# Designing a Minibinder Against a Staphylococcus Transcriptional Regulator

The target is a helix-turn-helix transcriptional regulator from Staphylococcus, a member of a family whose proteins typically bind DNA.

Target sequence: MNNSTIIAFIRNLSLEIRGERKRKNISTNDAAHAINLHSSTYSKLENDPLVTTSLLKFSHMIEALDVSVSNVLKRVYFIQQNSEQEIDIDHKFVHNFKPESLIKEIFLVIREERKSKGASQRVIADKIKMHKRYYSDIENGKANLLSLYRFIEISEALEVPLYVLVERAEQSLVEKGEYTKE

Starting minibinder, the first template: MSLTKKEQEALEKQQKLNPIIMDFYDVLDIVDSKEFQIKVGGSANSPKSKKKRKAIEKEIYKKIKEVEKMMQ

Backbone model:
């Protein structure tokens, strides 16, 4: 995936978050307040996110709208593919997750997927032009502010869509009883 | 798909900050090298060398975290 395609994904994610907020009749002010952001900062994230914006920050926005992070990422993934195949995401979202816990669990899922393919950390780091020690720190949960851009690069190097990795992380948290409602 | 001007500027900023993080990781590798360990502790893997390296590494990780926050 080239830089242009990843940036398009980030933009489409912001648009999907804004769409979901509007569908639930939640004002920008209320959404911003729910995640302790100034309204202008929140509005910028929905309309013009930085390329370096963390998945953690997007996860806070999505969880505050009471929707699954994996489902929102899945919708954007198929929009990006120009697919007319409608992914049924109208069944109820059952659980919410603390975004910090979700990010840590995604790192564990990433490690599991890499190991299952017999790939070393060096192989993945080389594919995304990252220092191997930095990649090791990421898998060990030492980079909670890792950008969505880098998560997409890792998912591409693993040949697994990001939404699948996030869905597995959510399922793992449910099995551990680590969720905030229902 | 072509990039807008704002998207191109944001990518250029990431391209400047990402190499800084990589440079810090290169320094971490130098700090952990056998040559550096001998220079600061007299021998590889000495307790004195380990203590000095840990202190230096702590400061480097602090700078990495500062750069990561700037990327937000």
């Amino acid at each position: 995936m080239n830089n242009s395609t990843i940036i398009a994904f980030i933009r489409n994610l912001s648009l999907e978050i804004r769409g979901e907020r509007k569908r639930k009749n939640i004002s920008t002010n209320d959404a911003a307040h729910a995640i302790n952001l100034h309204s202008s900062t929140y509005s910028k994230l929905e309309n013009d996110p930085l390329v370096t914006t963390s998945l953690l920050k997007f996860s806070h926005m999505i969880e505050a709208l009471d929707v699954s992070v994996s489902n929102v990422l899945k919708r954007v993934y198929f929009i990006q593919q120009n697919s007319e195949q409608e992914i049924d995401i109208d069944h109820k979202f059952v659980h919410n997750f603390k975004p910090e816990s979700l990010i840590k669990e995604i790192f564990l899922v990433i490690r599991e997927e890499r190991k299952s393919k017999g790939a070393s950390q060096r192989v993945i780091a080389d594919k995304i032009k990252m220092h191997k020690r930095y990649y090791s720190d990421i898998e060990n949960g030492k980079a909670n502010l890792l950008s969505l851009y880098r998560f997409i690069e890792i998912s591409e190097a693993l040949e697994v869509p990001l939404y699948v990795l996030v869905e597995r992380a959510e399922q793992s948290l449910v099995e551990k009883g680590e969720y905030t409602k229902e | 798909m072509s990039l807008t001007k704002k998207e191109q500027e944001a990518l250029e900023k990431q391209q400047k900050l990402n190499p800084i993080i990589m440079d810090f990781y290169d320094v971490l590798d130098i700090v952990d090298s056998k040559e550096f360990q001998i220079k600061v502790g007299g021998s590889a893997n000495s307790p004195k060398s380990k203590k000095k390296r840990k202190a230096i590494e702590k400061e480097i990780y602090k700078k990495i975290k500062e750069v990561e926050k700037m990327m937000q």

The structures here are computed, and so is the direction of every binding change; no measurement has confirmed either.

## 1. K6V/Y25H

Q: Two mutations go into the binder's first helix together. K6V replaces a charged side chain with a small greasy one, and Y25H trades one aromatic ring for another. What happens to binding?

A: The pair is predicted to diminish binding strongly, so the template stays as it is. In the template, K6 forms a salt bridge with the target's D48, while Y25 lies against the target's H131, R133, Y134 and D137 and hydrogen-bonds to D137. The double mutant has no reliable predicted placement on the target, so its new contacts can't be read. K6V removes a positive charge that faces a negative one, which probably doesn't help, but the two effects can't be separated here.

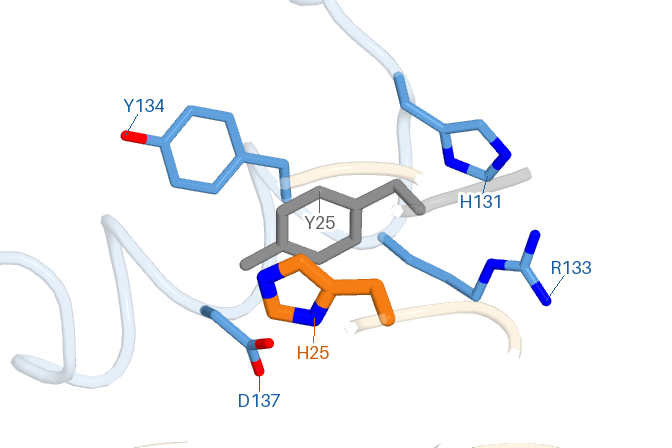
Close-up of Y25H, with the old side chain in gray, the new one in orange and the target's H131, R133, Y134 and D137 in blue. In every panel, a dashed line is a polar contact in that particular model; the text goes by what most predictions agree on, which may be fewer bonds.

## 2. Q72E

Q: Q72 is the binder's last residue, in the loop after helix 3. Q72E keeps nearly the same size and shape but adds a negative charge. Does the charge matter?

A: This design is predicted to diminish binding by a large margin, and the template is kept. The Q72 side chain hydrogen-bonds to the backbone of the target's T52, S54 and L145 and to the S54 side chain, and it also touches L145. With glutamate, the model no longer settles on a trustworthy bound arrangement. Since size hardly changes, the added charge is the likely problem.

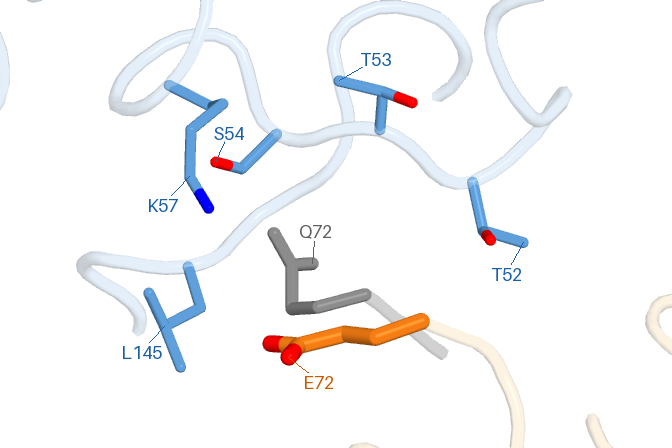
Close-up of Q72E beside the target's T52, T53, S54, K57 and L145.

## 3. Y61Q

Q: In helix 3, Y61Q swaps a large aromatic side chain for a smaller polar one that can still hydrogen-bond. Is that enough?

A: No: the mutation is predicted to diminish binding severely, and the template is unchanged. Y61 both hydrogen-bonds to the target's D137 and rests against it. The glutamine version gives no dependable interface to inspect. The loss of the aromatic ring's bulk may be what costs the design, since a polar group is still present.

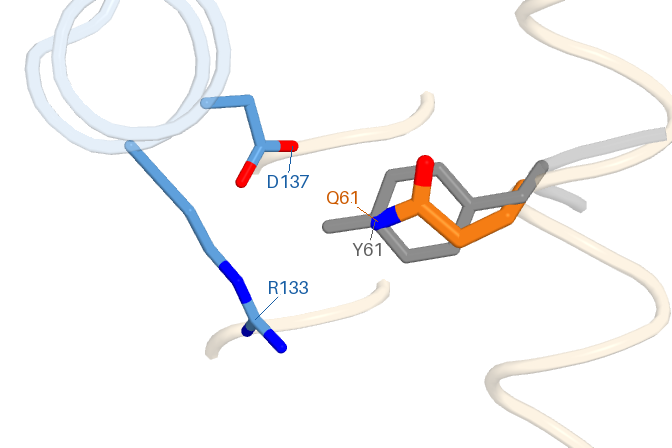
Close-up of Y61Q beside the target's R133 and D137.

## 4. M71L/Q72M

Q: Now the binder's tail changes at two neighboring positions. M71L exchanges one hydrophobic residue for another at the end of helix 3, and Q72M makes the final residue hydrophobic. How does the pair do?

A: Binding is predicted to diminish, though less drastically than in the designs so far, and the template stays. M71 touches the target's T52 and hydrogen-bonds to it through its own backbone, while Q72 has its hydrogen bonds to T52, S54 and L145. The new contacts can't be seen with any confidence. Methionine can't replace the hydrogen bonds of the Q72 side chain, a plausible part of the loss, but M71L may contribute too.

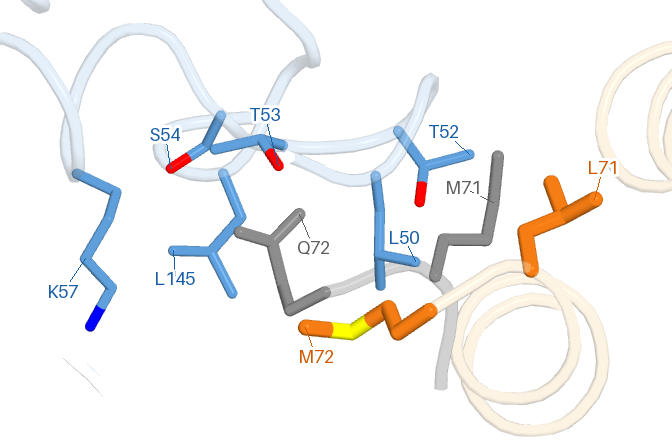
Close-up of M71L and Q72M beside the target's L50, T52, T53, S54, K57 and L145.

## 5. L11N/L28Y

Q: Both mutations sit in helix 1. L11N turns a hydrophobic residue polar, and L28Y puts a bulky aromatic one in place of leucine. Can the helix absorb both?

A: The combination is predicted to diminish binding greatly, so neither mutation is carried forward. L11 rests on the target's N3 and I7. L28 touches the target's R133 and also hydrogen-bonds to it through its own backbone. No clear bound model emerges for the double mutant. Polar asparagine is probably a poor partner for I7, yet the share of blame due to L28Y remains unknown.

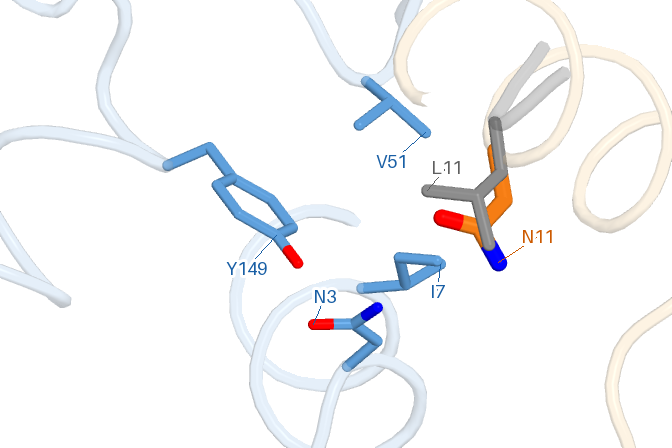
Close-up of L11N beside the target's N3, I7, V51 and Y149.

## 6. Y25W

Q: Position 25 returns, this time alone. Y25W keeps an aromatic side chain but makes it larger. Is any aromatic ring good enough?

A: Apparently not, as the mutation is predicted to diminish binding sharply. The template keeps Y25, with its contacts to the target's H131, R133, Y134 and D137 and its hydrogen bond to D137. The tryptophan design lacks a bound model firm enough to show what replaces them. Aromatic character alone seems insufficient; the larger ring may not fit where tyrosine does.

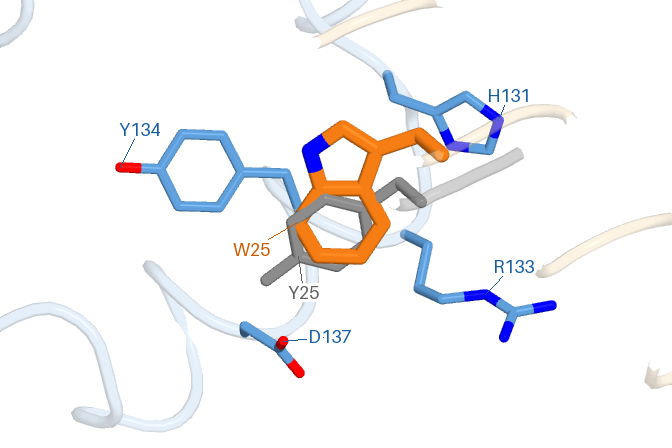
Close-up of Y25W beside the target's H131, R133, Y134 and D137.

## 7. S2A/D29S

Q: S2A trims a polar group near the start of the chain, and D29S removes a negative charge from helix 1. What do they do together?

A: They are predicted to diminish binding, and the template remains. S2 has no steady contact with the target, but D29 hydrogen-bonds to the target's H131 and forms a salt bridge with its R133. Where the mutant's side chains end up is unclear. Serine has no charge to offer R133, so D29S is the likelier culprit, although the design doesn't test it alone.

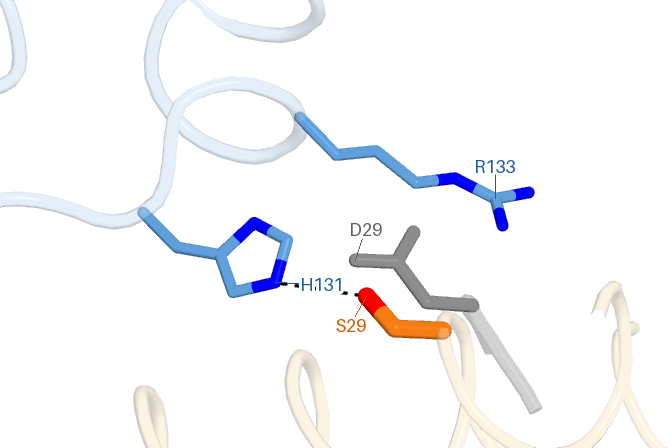
Close-up of D29S beside the target's H131 and R133.

## 8. Q14E/M22E

Q: Two helix 1 residues become glutamate: Q14E adds charge to a polar position, and M22E replaces a hydrophobic side chain. Does this part of the target accept them?

A: It does, in the model: the design is predicted to boost binding and becomes the new template. E14 keeps its predecessor's contact with the target's T52. M22 touches the target's M130, H131 and Y134; E22 keeps the first two, hydrogen-bonds to the backbone of H131 and gains a salt bridge with R150. That opposite-charge pairing may explain the gain, but the two mutations aren't tested separately.

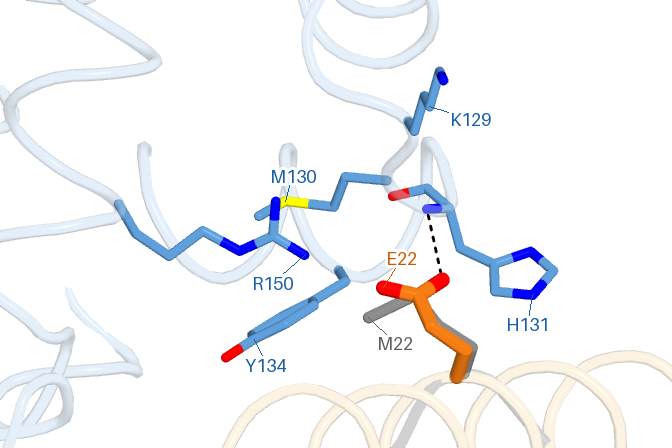
Close-up of M22E beside the target's K129, M130, H131, Y134 and R150.

## 9. E68R/Q72L

Q: Starting from the new template, E68R reverses a charge in helix 3 while Q72L makes the tail hydrophobic. What is the verdict?

A: The pair is predicted to diminish binding heavily, and the template holds. E68 makes only light contact with the target's Y134 and A143. Q72 is more engaged, hydrogen-bonding to the backbone of S54 and L145 and to the side chain of S54. The mutant offers no readable interface. Leucine's side chain can't make those hydrogen bonds, a likely cost, while the effect of E68R stays hidden.

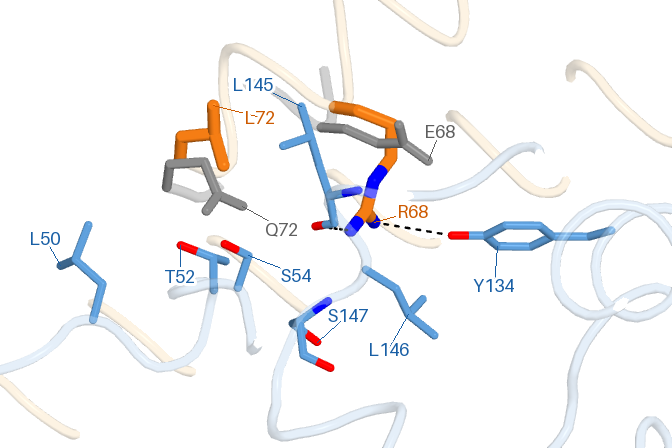
Close-up of E68R and Q72L beside the target's L50, T52, S54, Y134, L145, L146 and S147.

## 10. E14Y/Q72L

Q: Q72L appears again, now with E14Y, which puts a large aromatic residue in helix 1. Can new contacts at 14 offset a change at the tail?

A: Not according to the model, which predicts that this design will diminish binding; the template stays. Y14 reaches more of the target than E14 does, touching V51, T52 and Y149 and hydrogen-bonding to R150. L72, however, gives up the side-chain hydrogen bonds of Q72 and keeps only one from its backbone, to T52. Y25 also loses its contact with D137. The lost polar contacts at the tail may outweigh the gains at 14.

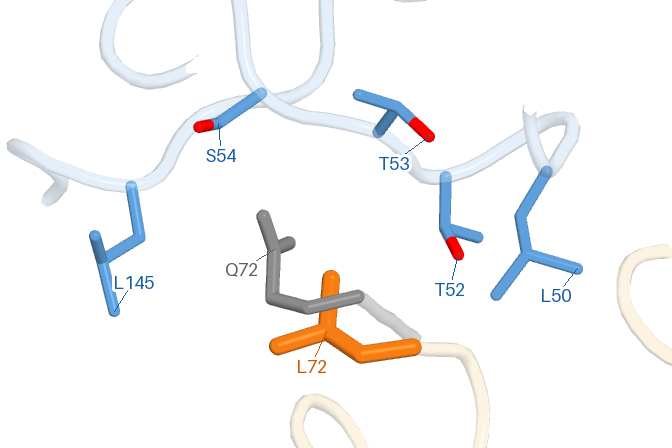
Close-up of Q72L beside the target's L50, T52, T53, S54 and L145.

## 11. Q72E

Q: Q72E gets a second hearing, alone, in the improved template. Does the new background change the answer?

A: The mutation is still predicted to diminish binding, so Q72 stays. This time the contacts are visible. E72 keeps a hydrogen bond to the target's S54 and gains a salt bridge with K57, but it loses the hydrogen bonds to the backbone of S54 and L145. A new charge pair, it seems, doesn't make up for that lost network.

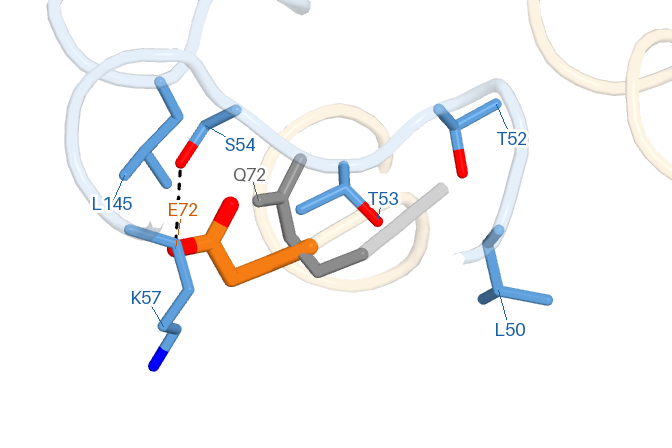
Close-up of Q72E beside the target's L50, T52, T53, S54, K57 and L145.

## 12. D26E

Q: In helix 1, D26E lengthens an acidic side chain without changing its charge. Does the extra reach count?

A: Binding is predicted to stay about the same, and the template keeps D26. The aspartate only grazes the target's H131, whereas the glutamate makes fuller contact with it. That added contact brings no visible benefit, perhaps because the charge is the same and the position matters little.

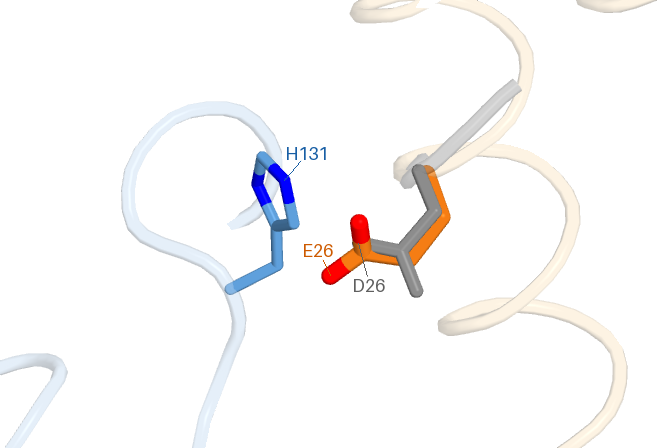
Close-up of D26E beside the target's H131.

## 13. E22Y/Y25H

Q: Two positions one helical turn apart change together: E22Y swaps charge for an aromatic ring, and Y25H returns. What follows?

A: The design is predicted to diminish binding profoundly, leaving the template in place. At stake are E22's salt bridge with the target's R150 and its hydrogen bond to the backbone of H131, along with Y25's hydrogen bond to D137 and its broad contacts. The mutant's own contacts can't be resolved. Tyrosine lacks the charge that pairs with R150, but Y25H could account for the loss equally well.

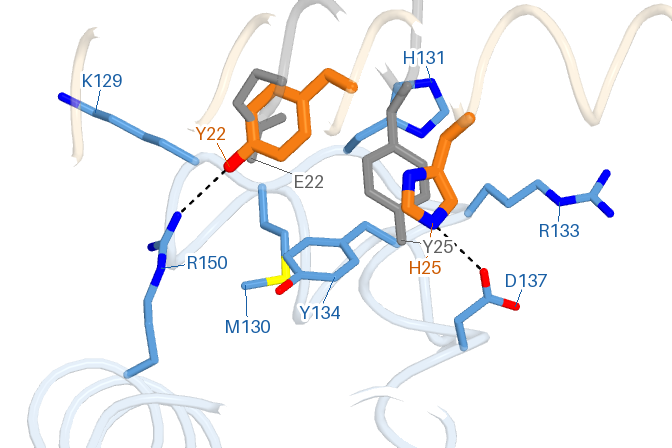
Close-up of E22Y and Y25H beside the target's K129, M130, H131, R133, Y134, D137 and R150.

## 14. N18F

Q: N18F, a single mutation in the middle of helix 1, replaces a small polar side chain with a large aromatic one. Is there a use for the bulk?

A: There seems to be: the mutation is predicted to boost binding, and F18 joins the template. N18 makes only slight contact with the target's R150. F18 instead lies against T52, S147 and Y149. Some contacts vanish elsewhere, including those of L3 with S4 and I7, while Q15 gains a hydrogen bond to N3. The larger hydrophobic surface probably outweighs the losses.

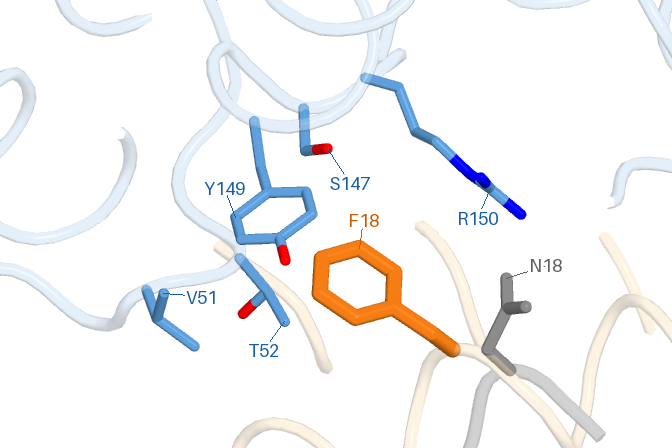
Close-up of N18F beside the target's V51, T52, S147, Y149 and R150.

## 15. Q72E

Q: With F18 in place, the tail is tested once more by Q72E alone. Does glutamate fare differently now?

A: It is again predicted to diminish binding, and Q72 is retained. E72 touches the target's K57 and forms a salt bridge with it, but every hydrogen bond that Q72 makes to S54 disappears, as does the contact with L145. As before, one charge pair looks like a poor exchange for glutamine's polar contacts.

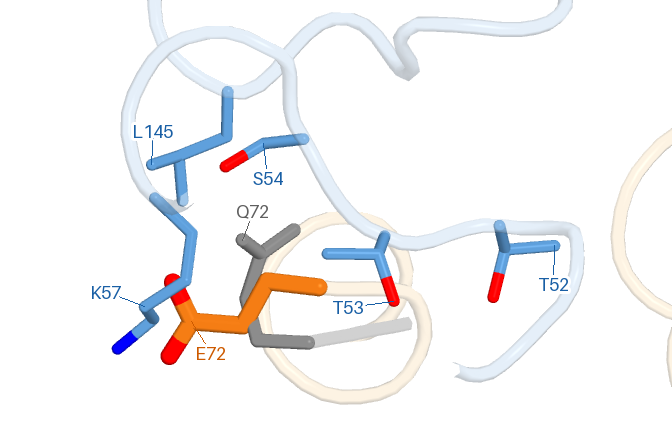
Close-up of Q72E beside the target's T52, T53, S54, K57 and L145.

## 16. F18D/E22M

Q: Two helix 1 positions that have already changed now change again. F18D brings in a negative charge, and E22M restores the original methionine. Where does that leave the design?

A: The pair is predicted to diminish binding by a wide margin, and the template keeps F18 and E22. D18 forms a salt bridge with the target's R150 but loses F18's contacts with T52, S147 and Y149. M22 touches M130 and H131 without E22's salt bridge or hydrogen bond. The charge contact with R150 thus moves from 22 to 18, at the probable cost of the aromatic surface.

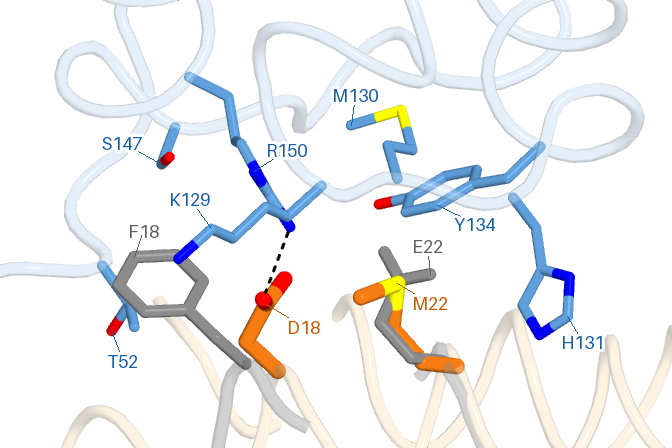
Close-up of F18D and E22M beside the target's T52, K129, M130, H131, Y134, S147 and R150.

## 17. Q15F/E57R

Q: Q15F adds an aromatic residue to helix 1, and E57R reverses a charge in helix 3. Do they work as a pair?

A: Together they are predicted to boost binding, and both enter the template. Q15 gives up its hydrogen bond to the target's N3, and F15 lies against I7, V51 and Y149 instead. E57 loses its salt bridge with the target's R133, leaving R57 near a like charge. The hydrophobic contacts of F15 are the likelier source of the gain, though E57R is never tested alone.

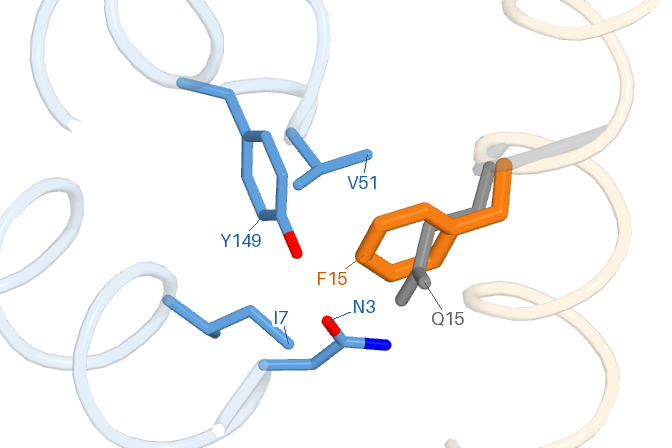
Close-up of Q15F beside the target's N3, I7, V51 and Y149.

## 18. D32F/Q72F

Q: Phenylalanine now goes to two more places: D32F in helix 1 and Q72F at the tail. Does the pattern extend?

A: It doesn't: the design is predicted to diminish binding drastically, and the template stands. D32 forms a salt bridge with the target's R133, and Q72 hydrogen-bonds to the backbone and side chain of S54. No believable bound model shows what the new rings do. Phenylalanine can replace neither kind of polar contact, which fits the loss without dividing it between the two positions.

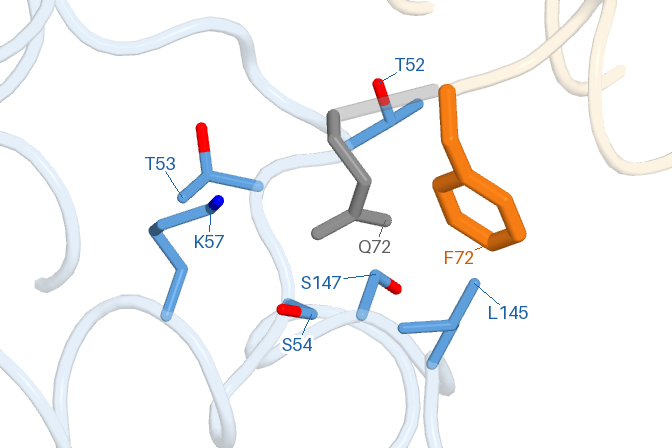
Close-up of Q72F beside the target's T52, T53, S54, K57, L145 and S147.

## The final design

The best design is the template from design 17, which carries Q14E/Q15F/N18F/M22E/E57R. It is predicted to bind far better than the starting minibinder.

Final sequence: MSLTKKEQEALEKEFKLFPIIEDFYDVLDIVDSKEFQIKVGGSANSPKSKKKRKAIRKEIYKKIKEVEKMMQ

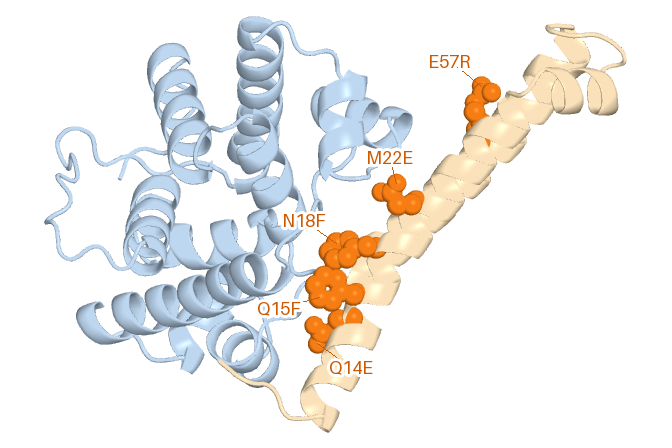
The whole final complex, with the target in pale blue, the binder in pale orange and the side chains that differ from the start as orange spheres.

## What this target wants from a binder

The predictions favor a first helix that does most of the work, with different chemistry along its length. Around the target's I7, V51, T52, S147 and Y149, they favor hydrophobic side chains: leucine at 11 and phenylalanine at 15 and 18. The evidence is firmest at 18, where N18F helps on its own.

Farther along, charge and polarity matter more. Glutamate at 22 suits the target's R150, and aspartates at 29 and 32 suit its R133, though each of these was changed only alongside another mutation. Tyrosine at 25 looks hard to replace: tryptophan fails alone, and histidine fails in two pairings. In helix 3, Y61 should stay, at least in preference to glutamine.

At the tail, the predictions favor glutamine at 72. Glutamate loses in three separate tests, even when it pairs with the target's K57, and methionine, leucine and phenylalanine all appear in losing pairs.

What should a designer avoid? Trading an established polar network for a single new salt bridge, placing hydrophobic residues where the binder meets the target's R133 or S54, and assuming that more contact means better binding. D26E adds contact and gains nothing. The roles of positions 14 and 57 remain open, because their mutations were never tested alone.